Side-chain swaps in a nanobody against a Parabacteroides glycosyl transferase

Target, a glycosyl transferase from Parabacteroides (possibly a single domain of it): MLIPKIIHQVWEGKDGPPPNFLLDVSQTWKEQHPDWAYVFWDGDKIDSFMRTHSEYVDVYESYRYAVQRWDMIRYLILYEYGGVYADLDYECIEPLDGLLENESCCLASDPEEHARIFNKSHIVTNAFMAVEAKHPLFKVILEHLLSDDPVQYDMDDKFNYVLETTGPYMLTRVYDNYDFKEKVRLLPASVISPLTKNEVALCIKGYMSDEELKRKLQDAVAIHYFYGSWYS

Starting nanobody, numbered sequentially along its chain: QVQLVETGGGLVQAGGSLRLSCATSGFSFTILLSGWYRQAPGKERELVASITIGGNTNYADSVKGRFTISRDNAKNTISLEMNSLKPDDTAVYYCNIRILSRGGQRNWGQGTQVTVSS

Structure prediction before any mutation:
């Protein structure tokens, strides 16, 4: 398997440990992958890692918003080590071994409803990414981050600024312009985000039948809860 | 109000077999993961076997080839077939489910004793 059997999750920990919901959900990745390595990146590990990657430090420390640092660090971790990155609000419901067996890079689409709301043709999420170490696409992502001067985006519009500079909208543009897309598998939302944010809310309130849920989850390996903790 | 009831435990000779059953009940939810755990006196609770919503199974190394987990959605039961039992399999066996819910909460049964004599 070209993609290393390593799961990476990140919680900087500036404001304390993750809420219990995120701890419970994030543990599912270890549980479904007992023979994989698992790395939980806290602030100390991130700081130590960045000290050995000095060429990225100036850009990393220049970001106005902490979530931009969290976006950059996941790309850099995956470039260095490869493996799987998943946000803490992803629940793993099936092991990834079969999905990733013959792949060098797997990215994933957000639900079409989310793209429509923001007038995008599609969104490639950075909340779940699986890739071999030193993959050329991730080199392109990092080179973009090092050279970008994002004067065209309103820095005071935090949500859009983050998404366009380091987040999924930036990733979508890099992916769309990548010359070797045939070497990247773009997973449909049904695989790693089978429920929209609104559908998750309905499920939690008990408004979605068991039959409907089973149908929506039939091809899924993960569920994204869209917890939204970075907005605060 | 999820209810889990384990049955099928008991005393058995080494080399023998048992079938554990867990009756599950609940409304308006989907079971994402079903599992059997065990706890021997003075030891931590350990995973024995699990089965995902898609039917993917996982087993502790100590039970591979001897134990089989299965799920019957029509009967809302989770079963553990235990063959070639060893004294080291002696423990209280608990079933557990993880459901799609806000808390990601795990739900445990009361447990059933399995004792394997030499």
């Amino acid at each position: 398997m070209l993609i290393p059997k390593i799961i990476h999750q990140v919680w900087e920990g500036k404001d304390g440990p993750p809420p219990n919901f995120l701890l419970d959900v994030s543990q599912t990745w270890k549980e479904q992958h007992p023979d994989w390595a698992y790395v939980f990146w806290d602030g100390d590990k991130i700081d130590s890692f960045m000290r050995t990657h000095s060429e990225y430090v100036d850009v990393y420390e220049s970001y106005r918003y902490a979530v931009q640092r969290w976006d950059m660090i996941r790309y850099l971790i995956l470039y260095e080590y490869g493996g799987v990155y998943a946000d803490l609000d992803y629940e793993c419901i099936e092991p990834l071994d079969g999905l990733l067996e013959n792949e060098s890079c797997c990215l994933a689409s957000d639900p079409e409803e989310h793209a429509r709301i923001f007038n995008k043709s599609h969104i490639v999420t950075n909340a779940f990414m699986a890739v071999e170490a030193k993959h050329p696409l991730f080199k392109v992502i990092l080179e973009h981050l090092l050279s970008d001067d994002p004067v065209q985006y309103d820095m005071d519009d935090k949500f859009n600024y983050v998404l366009e500079t380091t987040g999924p909208y930036m990733l979508t543009r890099v992916y769309d312009n990548y010359d070797f897309k045939e070497k990247v598998r773009l997973l449909p939302a049904s695989v790693i985000s089978p429920l929209t944010k609104n559908e998750v809310a309905l499920c939690i309130k008990g408004y979605m039948s068991d039959e409907e849920l089973k149908r929506k989850l039939q091809d899924a390996v993960a569920i994204h809860y869209f917890y939204g903790s970075w907005y605060s | 109000q999820v209810q889990l009831v384990e049955t099928g435990g008991g005393l058995v000779q080494a080399g023998g077999s048992l079938r554990l059953s867990c009756a599950t009940s609940g409304f308006s939810f989907t079971i994402l993961l079903s599992g059997w755990y065990r706890q021997a006196p003075g030891k931590e609770r350990e995973l024995v076997a699990s089965i995902t919503i898609g039917g993917n199974t996982n087993y502790a190394d100590s039970v591979k080839g001897r134990f089989t987990i299965s799920r019957d959605n029509a009967k809302n039961t989770i079963s553990l077939e235990m063959n070639s039992l060893k004294p080291d399999d002696t423990a209280v066996y608990y079933c557990n489910i993880r459901i799609l819910s806000r808390g990601g909460q795990r739900n445990w049964g009361q447990g059933t004793q399995v004792t394997v004599s030499s």

Every structure here was a computer model, and every binding outcome was predicted from those models rather than measured.

Round 1 introduced p.Gly54Arg in CDR2, and predicted binding was much stronger than for the starting nanobody. Glycine had offered only a backbone hydrogen bond to target Glu94. Arginine kept that bond, packed against the glutamate and formed a salt bridge with it, while also hydrogen bonding to the backbone of target Leu217, Gln218 and Ala220. Its long, positively charged side chain probably suited a site where an acid lay near available carbonyl oxygens. This variant became the reference, the design on which further swaps were made and against which they were judged.

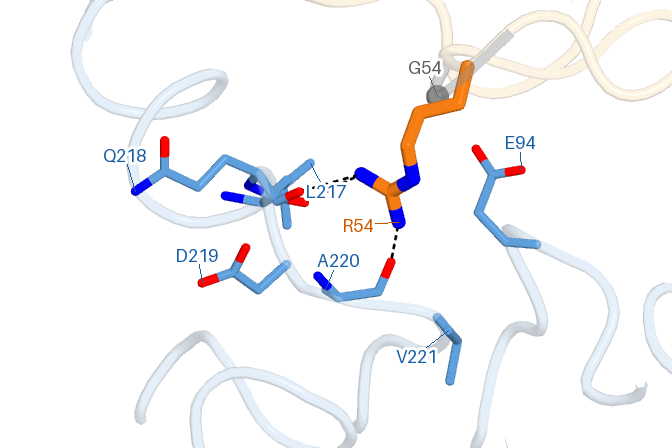
The p.Gly54Arg swap beside target Glu94, Leu217, Gln218 and Ala220, with the old residue in gray, the new in orange and the target in blue. Only one of the repeated predictions is pictured each time, with dashes for its possible hydrogen bonds; the text goes by what most predictions agree on, which may be fewer bonds.

In round 2, p.Thr52Phe in CDR2 brought a large predicted loss. Threonine had packed against target Glu94 and hydrogen bonded to it, whereas the variant could not be placed reliably on the target. Phenylalanine has no hydroxyl and is much bulkier, so the position probably needed a small hydrogen bond donor.

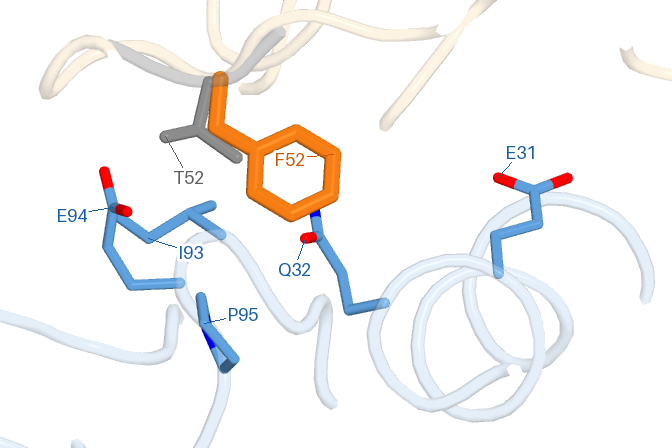
The p.Thr52Phe swap, laid onto the reference pose, near target Gln32, Ile93 and Glu94.

Round 3 combined p.Leu33Tyr/p.Asn56Arg/p.Arg106Asn and ranked far worse. In CDR2, Arg56 replaced a hydrogen bond to target Glu94 with a salt bridge and still lay against Pro95. In CDR3, Asn106 gave up the salt bridge to target Glu31, while Tyr33 in CDR1 remained as peripheral as the leucine. A second arginine at Glu94 may have competed with binder Arg54, but no single swap could be blamed.

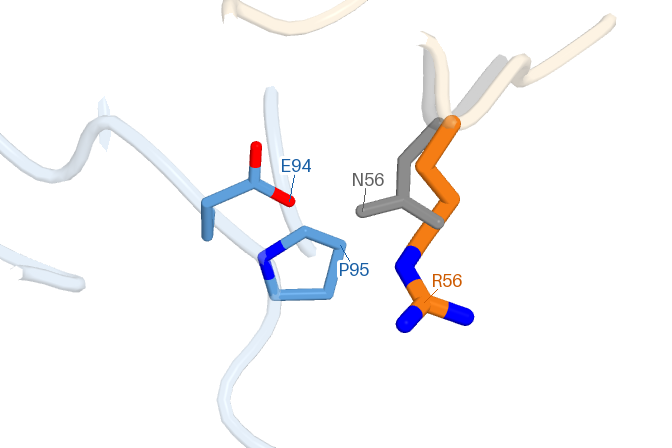
The p.Asn56Arg swap with target Glu94 and Pro95.

The swaps of round 4, p.Thr30Asn/p.Arg54Gly/p.Arg106Gln, were predicted to impair binding severely. No dependable binding geometry emerged. They removed the Arg54 network, the charge facing target Glu31, and the CDR1 threonine that had rested on target Leu213. Since the starting nanobody had found a pose with Gly54, that reversion alone seemed insufficient to explain the result.

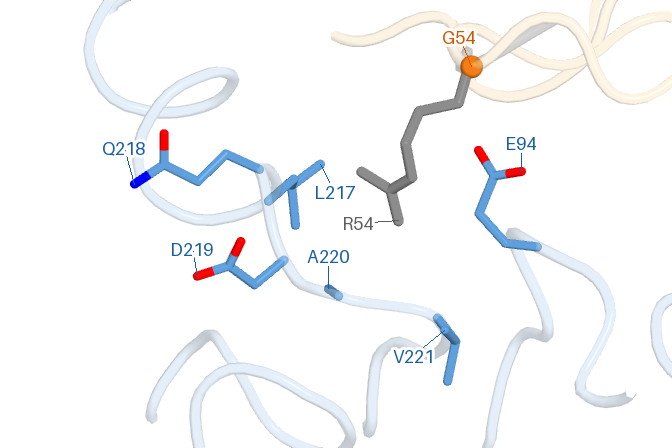
The p.Arg54Gly swap, laid onto the reference pose, with target Glu94, Leu217, Gln218 and Ala220.

With p.Asn58Lys in round 5, predicted binding was weaker. Asparagine at this CDR2 position had touched target Pro34, and lysine reached Pro95 as well. The added contact did not explain the loss, though lysine gained no salt bridge and a charge may have been poorly suited to these nonpolar rings.

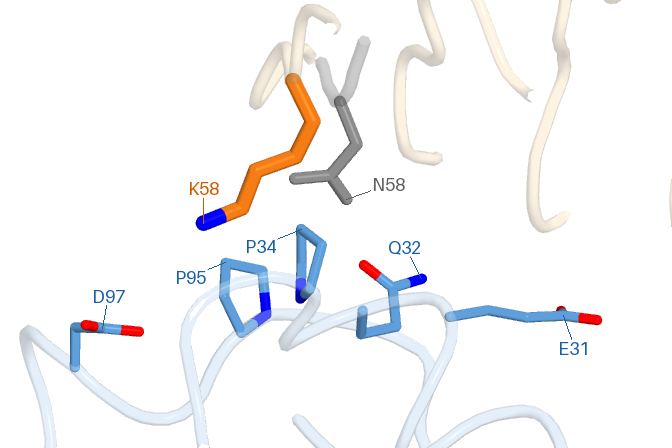
The p.Asn58Lys swap near target Pro34, Pro95 and Asp97.

Round 6 tested p.Thr30Ile/p.Leu32Phe/p.Ile53Val, which ranked worse. Binder Ile30 packed against target Leu213 and Lys214 but lacked the earlier backbone hydrogen bond to Asp210. Binder Phe32 kept leucine's contacts with target Ile93 and Ile223 and extended to Glu91 and Leu217, while Val53 in CDR2 stayed marginal. The ring may have been too large for its site, although its effect was not isolated.

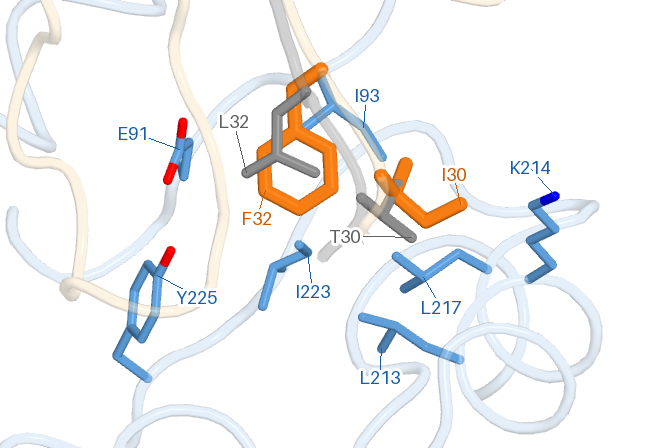
The p.Leu32Phe and p.Thr30Ile swaps among target Ile93, Leu213, Lys214, Leu217 and Ile223.

For p.Phe29Pro/p.Thr52Glu/p.Arg98Lys in round 7, the predicted loss was large. The model gave no trustworthy arrangement of the partners. Glu52 would have put a negative charge beside target Glu94, and Pro29 could have distorted CDR1. Lys98 replaced a CDR3 arginine that had formed salt bridges with target Asp24 and Glu91. Any of these might have contributed.

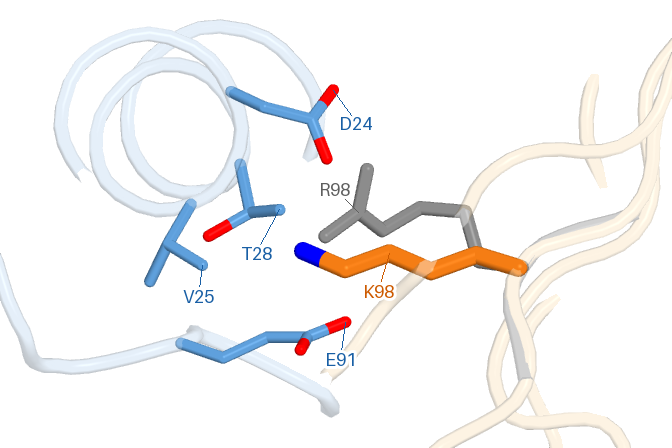
The p.Arg98Lys swap, laid onto the reference pose, with target Asp24, Thr28 and Glu91.

Round 8 made p.Asn56Thr/p.Gly103Arg/p.Arg106Lys and left predicted binding about the same. Binder Thr56 preserved asparagine's contacts with target Glu94 and Pro95. In CDR3, Arg103 settled against target Phe21, Lys106 lost the salt bridge to Glu31, and the unchanged Arg98 exchanged Glu91 for Glu31 as a partner. Gains and losses may have balanced, and the swaps were not kept.

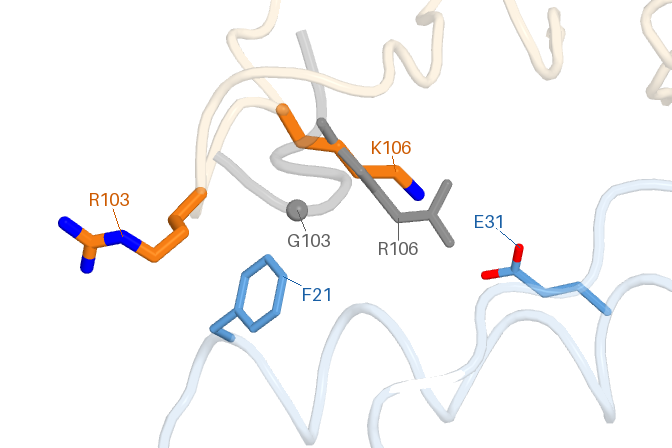
The p.Gly103Arg and p.Arg106Lys swaps near target Phe21 and Glu31, with the old binder laid onto the new pose.

In round 9, p.Arg54Gln/p.Arg98Gln/p.Arg102Tyr ranked far worse. The variant had no convincing pose. Binder Arg102 in CDR3 had only grazed target Ile204, but Arg54 and Arg98 had both paired with target acids. Glutamine can hydrogen bond but cannot form a salt bridge, so neutralizing those two positions was the likelier cause.

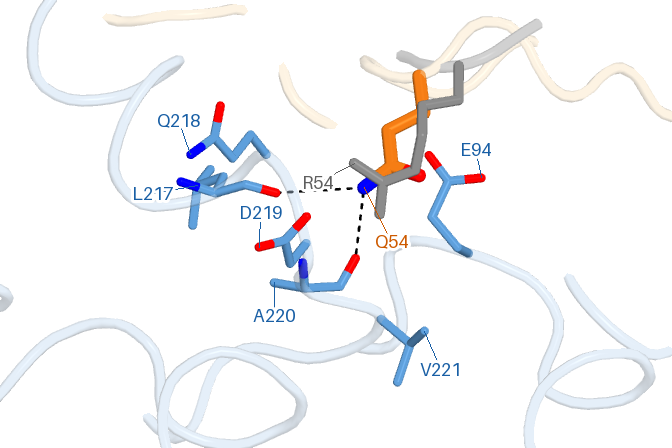
The p.Arg54Gln swap with target Glu94, Leu217, Gln218 and Ala220.

Round 10 paired p.Arg54Gly/p.Ser101Leu, and predicted binding was weaker. Gly54 retained only its backbone hydrogen bond to target Glu94. In CDR3, Leu101 gained packing against target Cys203 and Tyr225, though its neighbor Leu100 lost touch with Cys203. Read alongside round 1, this suggested that the new nonpolar contacts could not make up for the arginine.

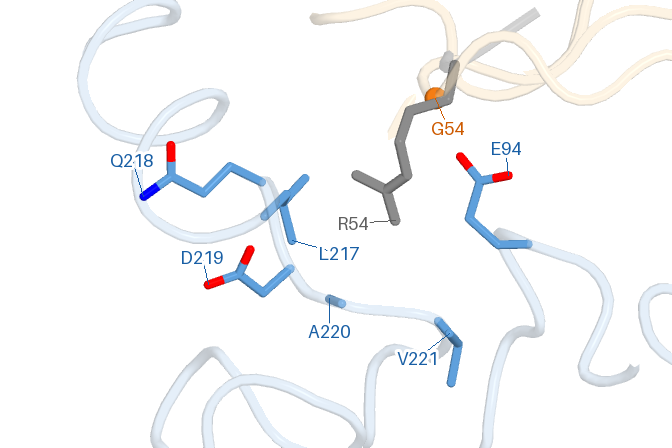
The p.Arg54Gly swap beside target Glu94, Leu217, Gln218 and Ala220.

On its own in round 11, p.Arg98Lys was predicted to impair binding. Lysine kept the contact with target Thr28 and the salt bridge to Glu91, but lost the one to Asp24. Charge alone was apparently insufficient, perhaps because arginine's longer, broader end could engage this acidic surface in more ways.

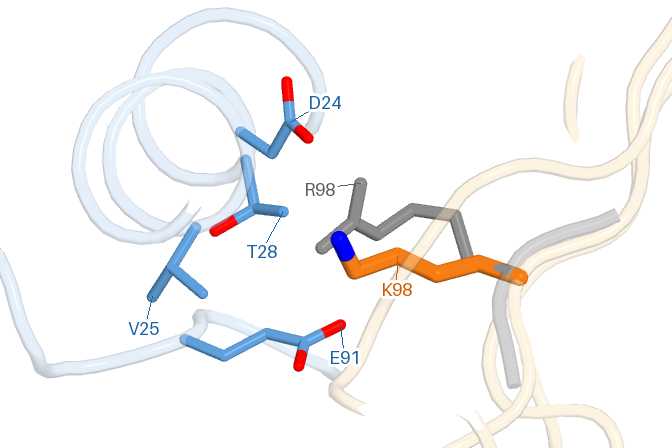
The p.Arg98Lys swap among target Asp24, Thr28 and Glu91.

Round 12 brought p.Arg106Tyr, with essentially no change in predicted binding. Tyrosine traded the salt bridge to target Glu31 for a hydrogen bond and lay against Asp24, Gln27 and Glu31. Broader packing plausibly offset the missing charge. The reference kept Arg106.

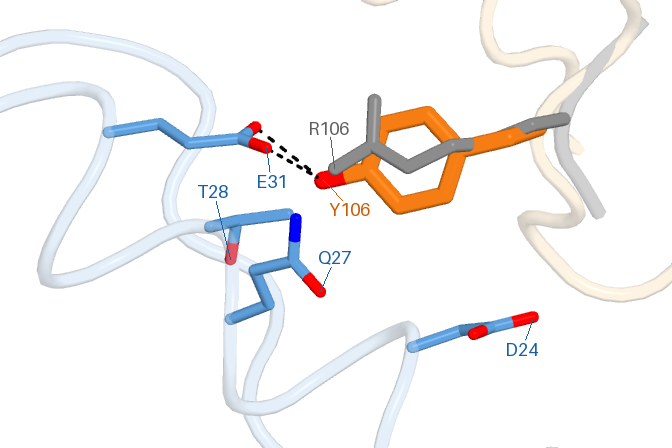
The p.Arg106Tyr swap with target Asp24, Gln27 and Glu31.

In round 13, p.Thr30Val/p.Leu100Ile/p.Gln105Glu produced a predicted gain. Binder Val30 lost the backbone hydrogen bond to target Asp210 but packed against Asp210, Leu213 and Lys214. Valine resembles threonine in shape, with a methyl in place of the hydroxyl, which may have suited this partly nonpolar helix face. In CDR3, Ile100 kept leucine's contacts with target Cys203, Leu213, Ile223 and Tyr225, and Glu105, like the glutamine, hardly met Asp24. The credit could not be divided, and all three swaps entered the reference.

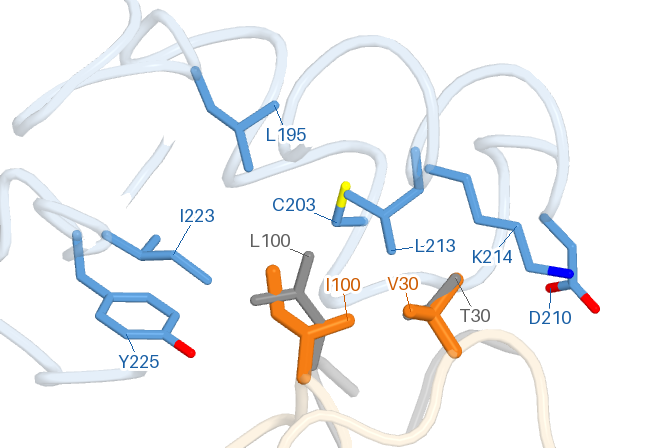
The p.Leu100Ile and p.Thr30Val swaps among target Cys203, Asp210, Leu213, Lys214, Ile223 and Tyr225.

Round 14 joined p.Leu33Gly/p.Asn58Val and ranked better. Binder Val58 packed against target Gln32 as well as Pro34. Gly33 had no lasting contact where leucine had brushed target Glu31 and Gln32, but framework Tyr37 and Leu47 now met Glu31, the tyrosine through a hydrogen bond. Smaller side chains may have let this face of the nanobody settle closer. Binder Leu32 lost target Ile93 and Arg98 lost its salt bridge to Asp24, so neither contact appeared indispensable. Both swaps were carried into the reference.

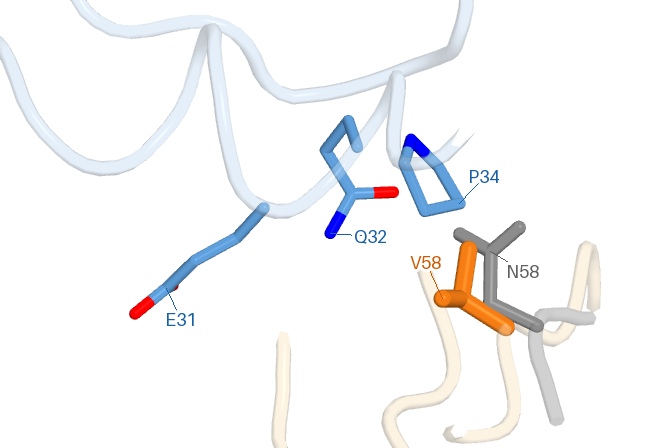
The p.Asn58Val swap beside target Glu31, Gln32 and Pro34.

With p.Ser50Ala/p.Arg98Gln in round 15, predicted binding was much weaker. Ala50 in CDR2 lacked the hydroxyl that had bonded to target Gln32. Binder Gln98 hydrogen bonded to target Gln32, Glu91 and the Cys92 backbone, but the salt bridge was gone, as were CDR3 hydrogen bonds to Tyr227 and the Asp24 backbone. Neutral bonds seemed a poor substitute for arginine, although the serine's share of the loss was unknown.

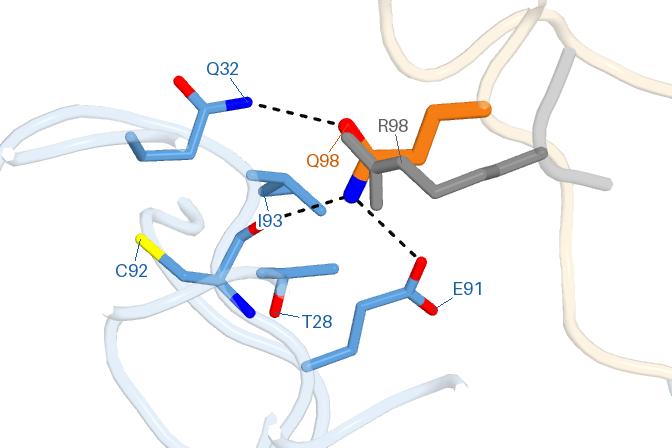
The p.Arg98Gln swap with target Thr28, Gln32, Glu91 and Cys92.

Round 16 applied p.Leu32Pro/p.Ser101Thr and gave a predicted loss. Binder Pro32 touched target Glu91 and Ile93 instead of Ile223, and Thr101 gained contact with Cys203. Hydrogen bonds from binder Phe29, Gly103 and Arg106 to target Asp210, Tyr227 and the Asp24 backbone, respectively, disappeared. Proline's constrained backbone may have shifted the loops, though the threonine could also have contributed.

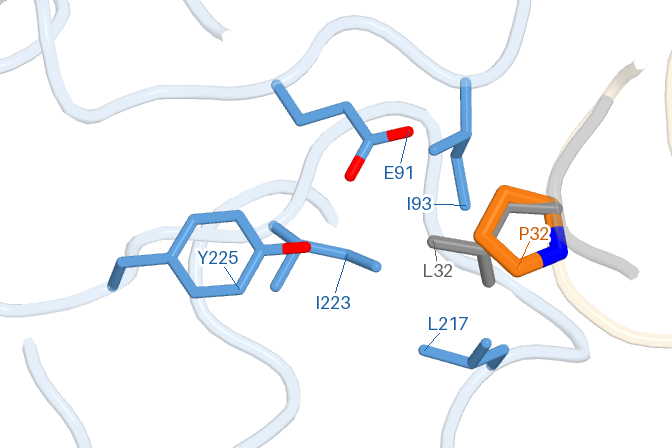
The p.Leu32Pro swap among target Glu91, Ile93 and Ile223.

The best design was the reference from round 14, carrying p.Thr30Val/p.Leu33Gly/p.Gly54Arg/p.Asn58Val/p.Leu100Ile/p.Gln105Glu. It ranked far better than the start, and its interface was modeled with confidence.

Final nanobody: QVQLVETGGGLVQAGGSLRLSCATSGFSFVILGSGWYRQAPGKERELVASITIRGNTVYADSVKGRFTISRDNAKNTISLEMNSLKPDDTAVYYCNIRIISRGGERNWGQGTQVTVSS

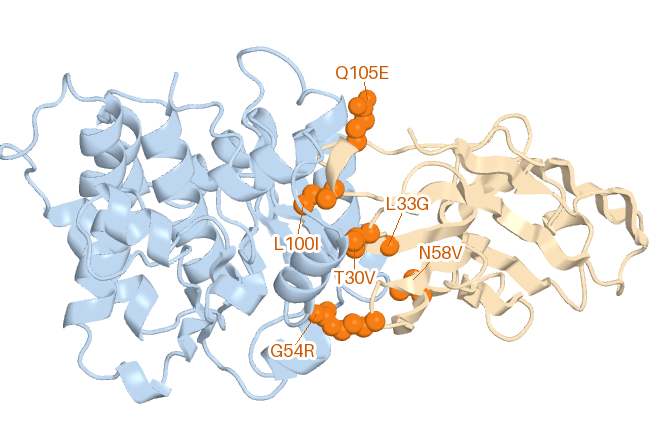
The whole final complex, with the target in pale blue, the binder in pale orange and the side chains that differ from the start as orange spheres.

Overall, the predictions favored arginines at two acidic sites on this target. Binder Arg54 engaged target Glu94 and the backbone around Leu217 to Ala220, supported by small polar residues at binder positions 52 and 56. Binder Arg98 paired with target Glu91, and even lysine fell short there. Position 106, facing target Glu31, was more tolerant and accepted tyrosine as readily as arginine.

Elsewhere the models favored aliphatic side chains of modest size: binder Val30, Leu32 and Ile100 on the patch around target Cys203, Leu213 and Ile223, and Val58 against target Pro34. The preferred design also kept Ser50 bonded to target Gln32 and had glycine at position 33, with the framework reaching Glu31. The predictions argued against replacing either key arginine, or placing phenylalanine at 52 or lysine at 58. Less certainly, because they were tried only in combination, glutamate at 52 and phenylalanine or proline at 32 were also swaps to avoid.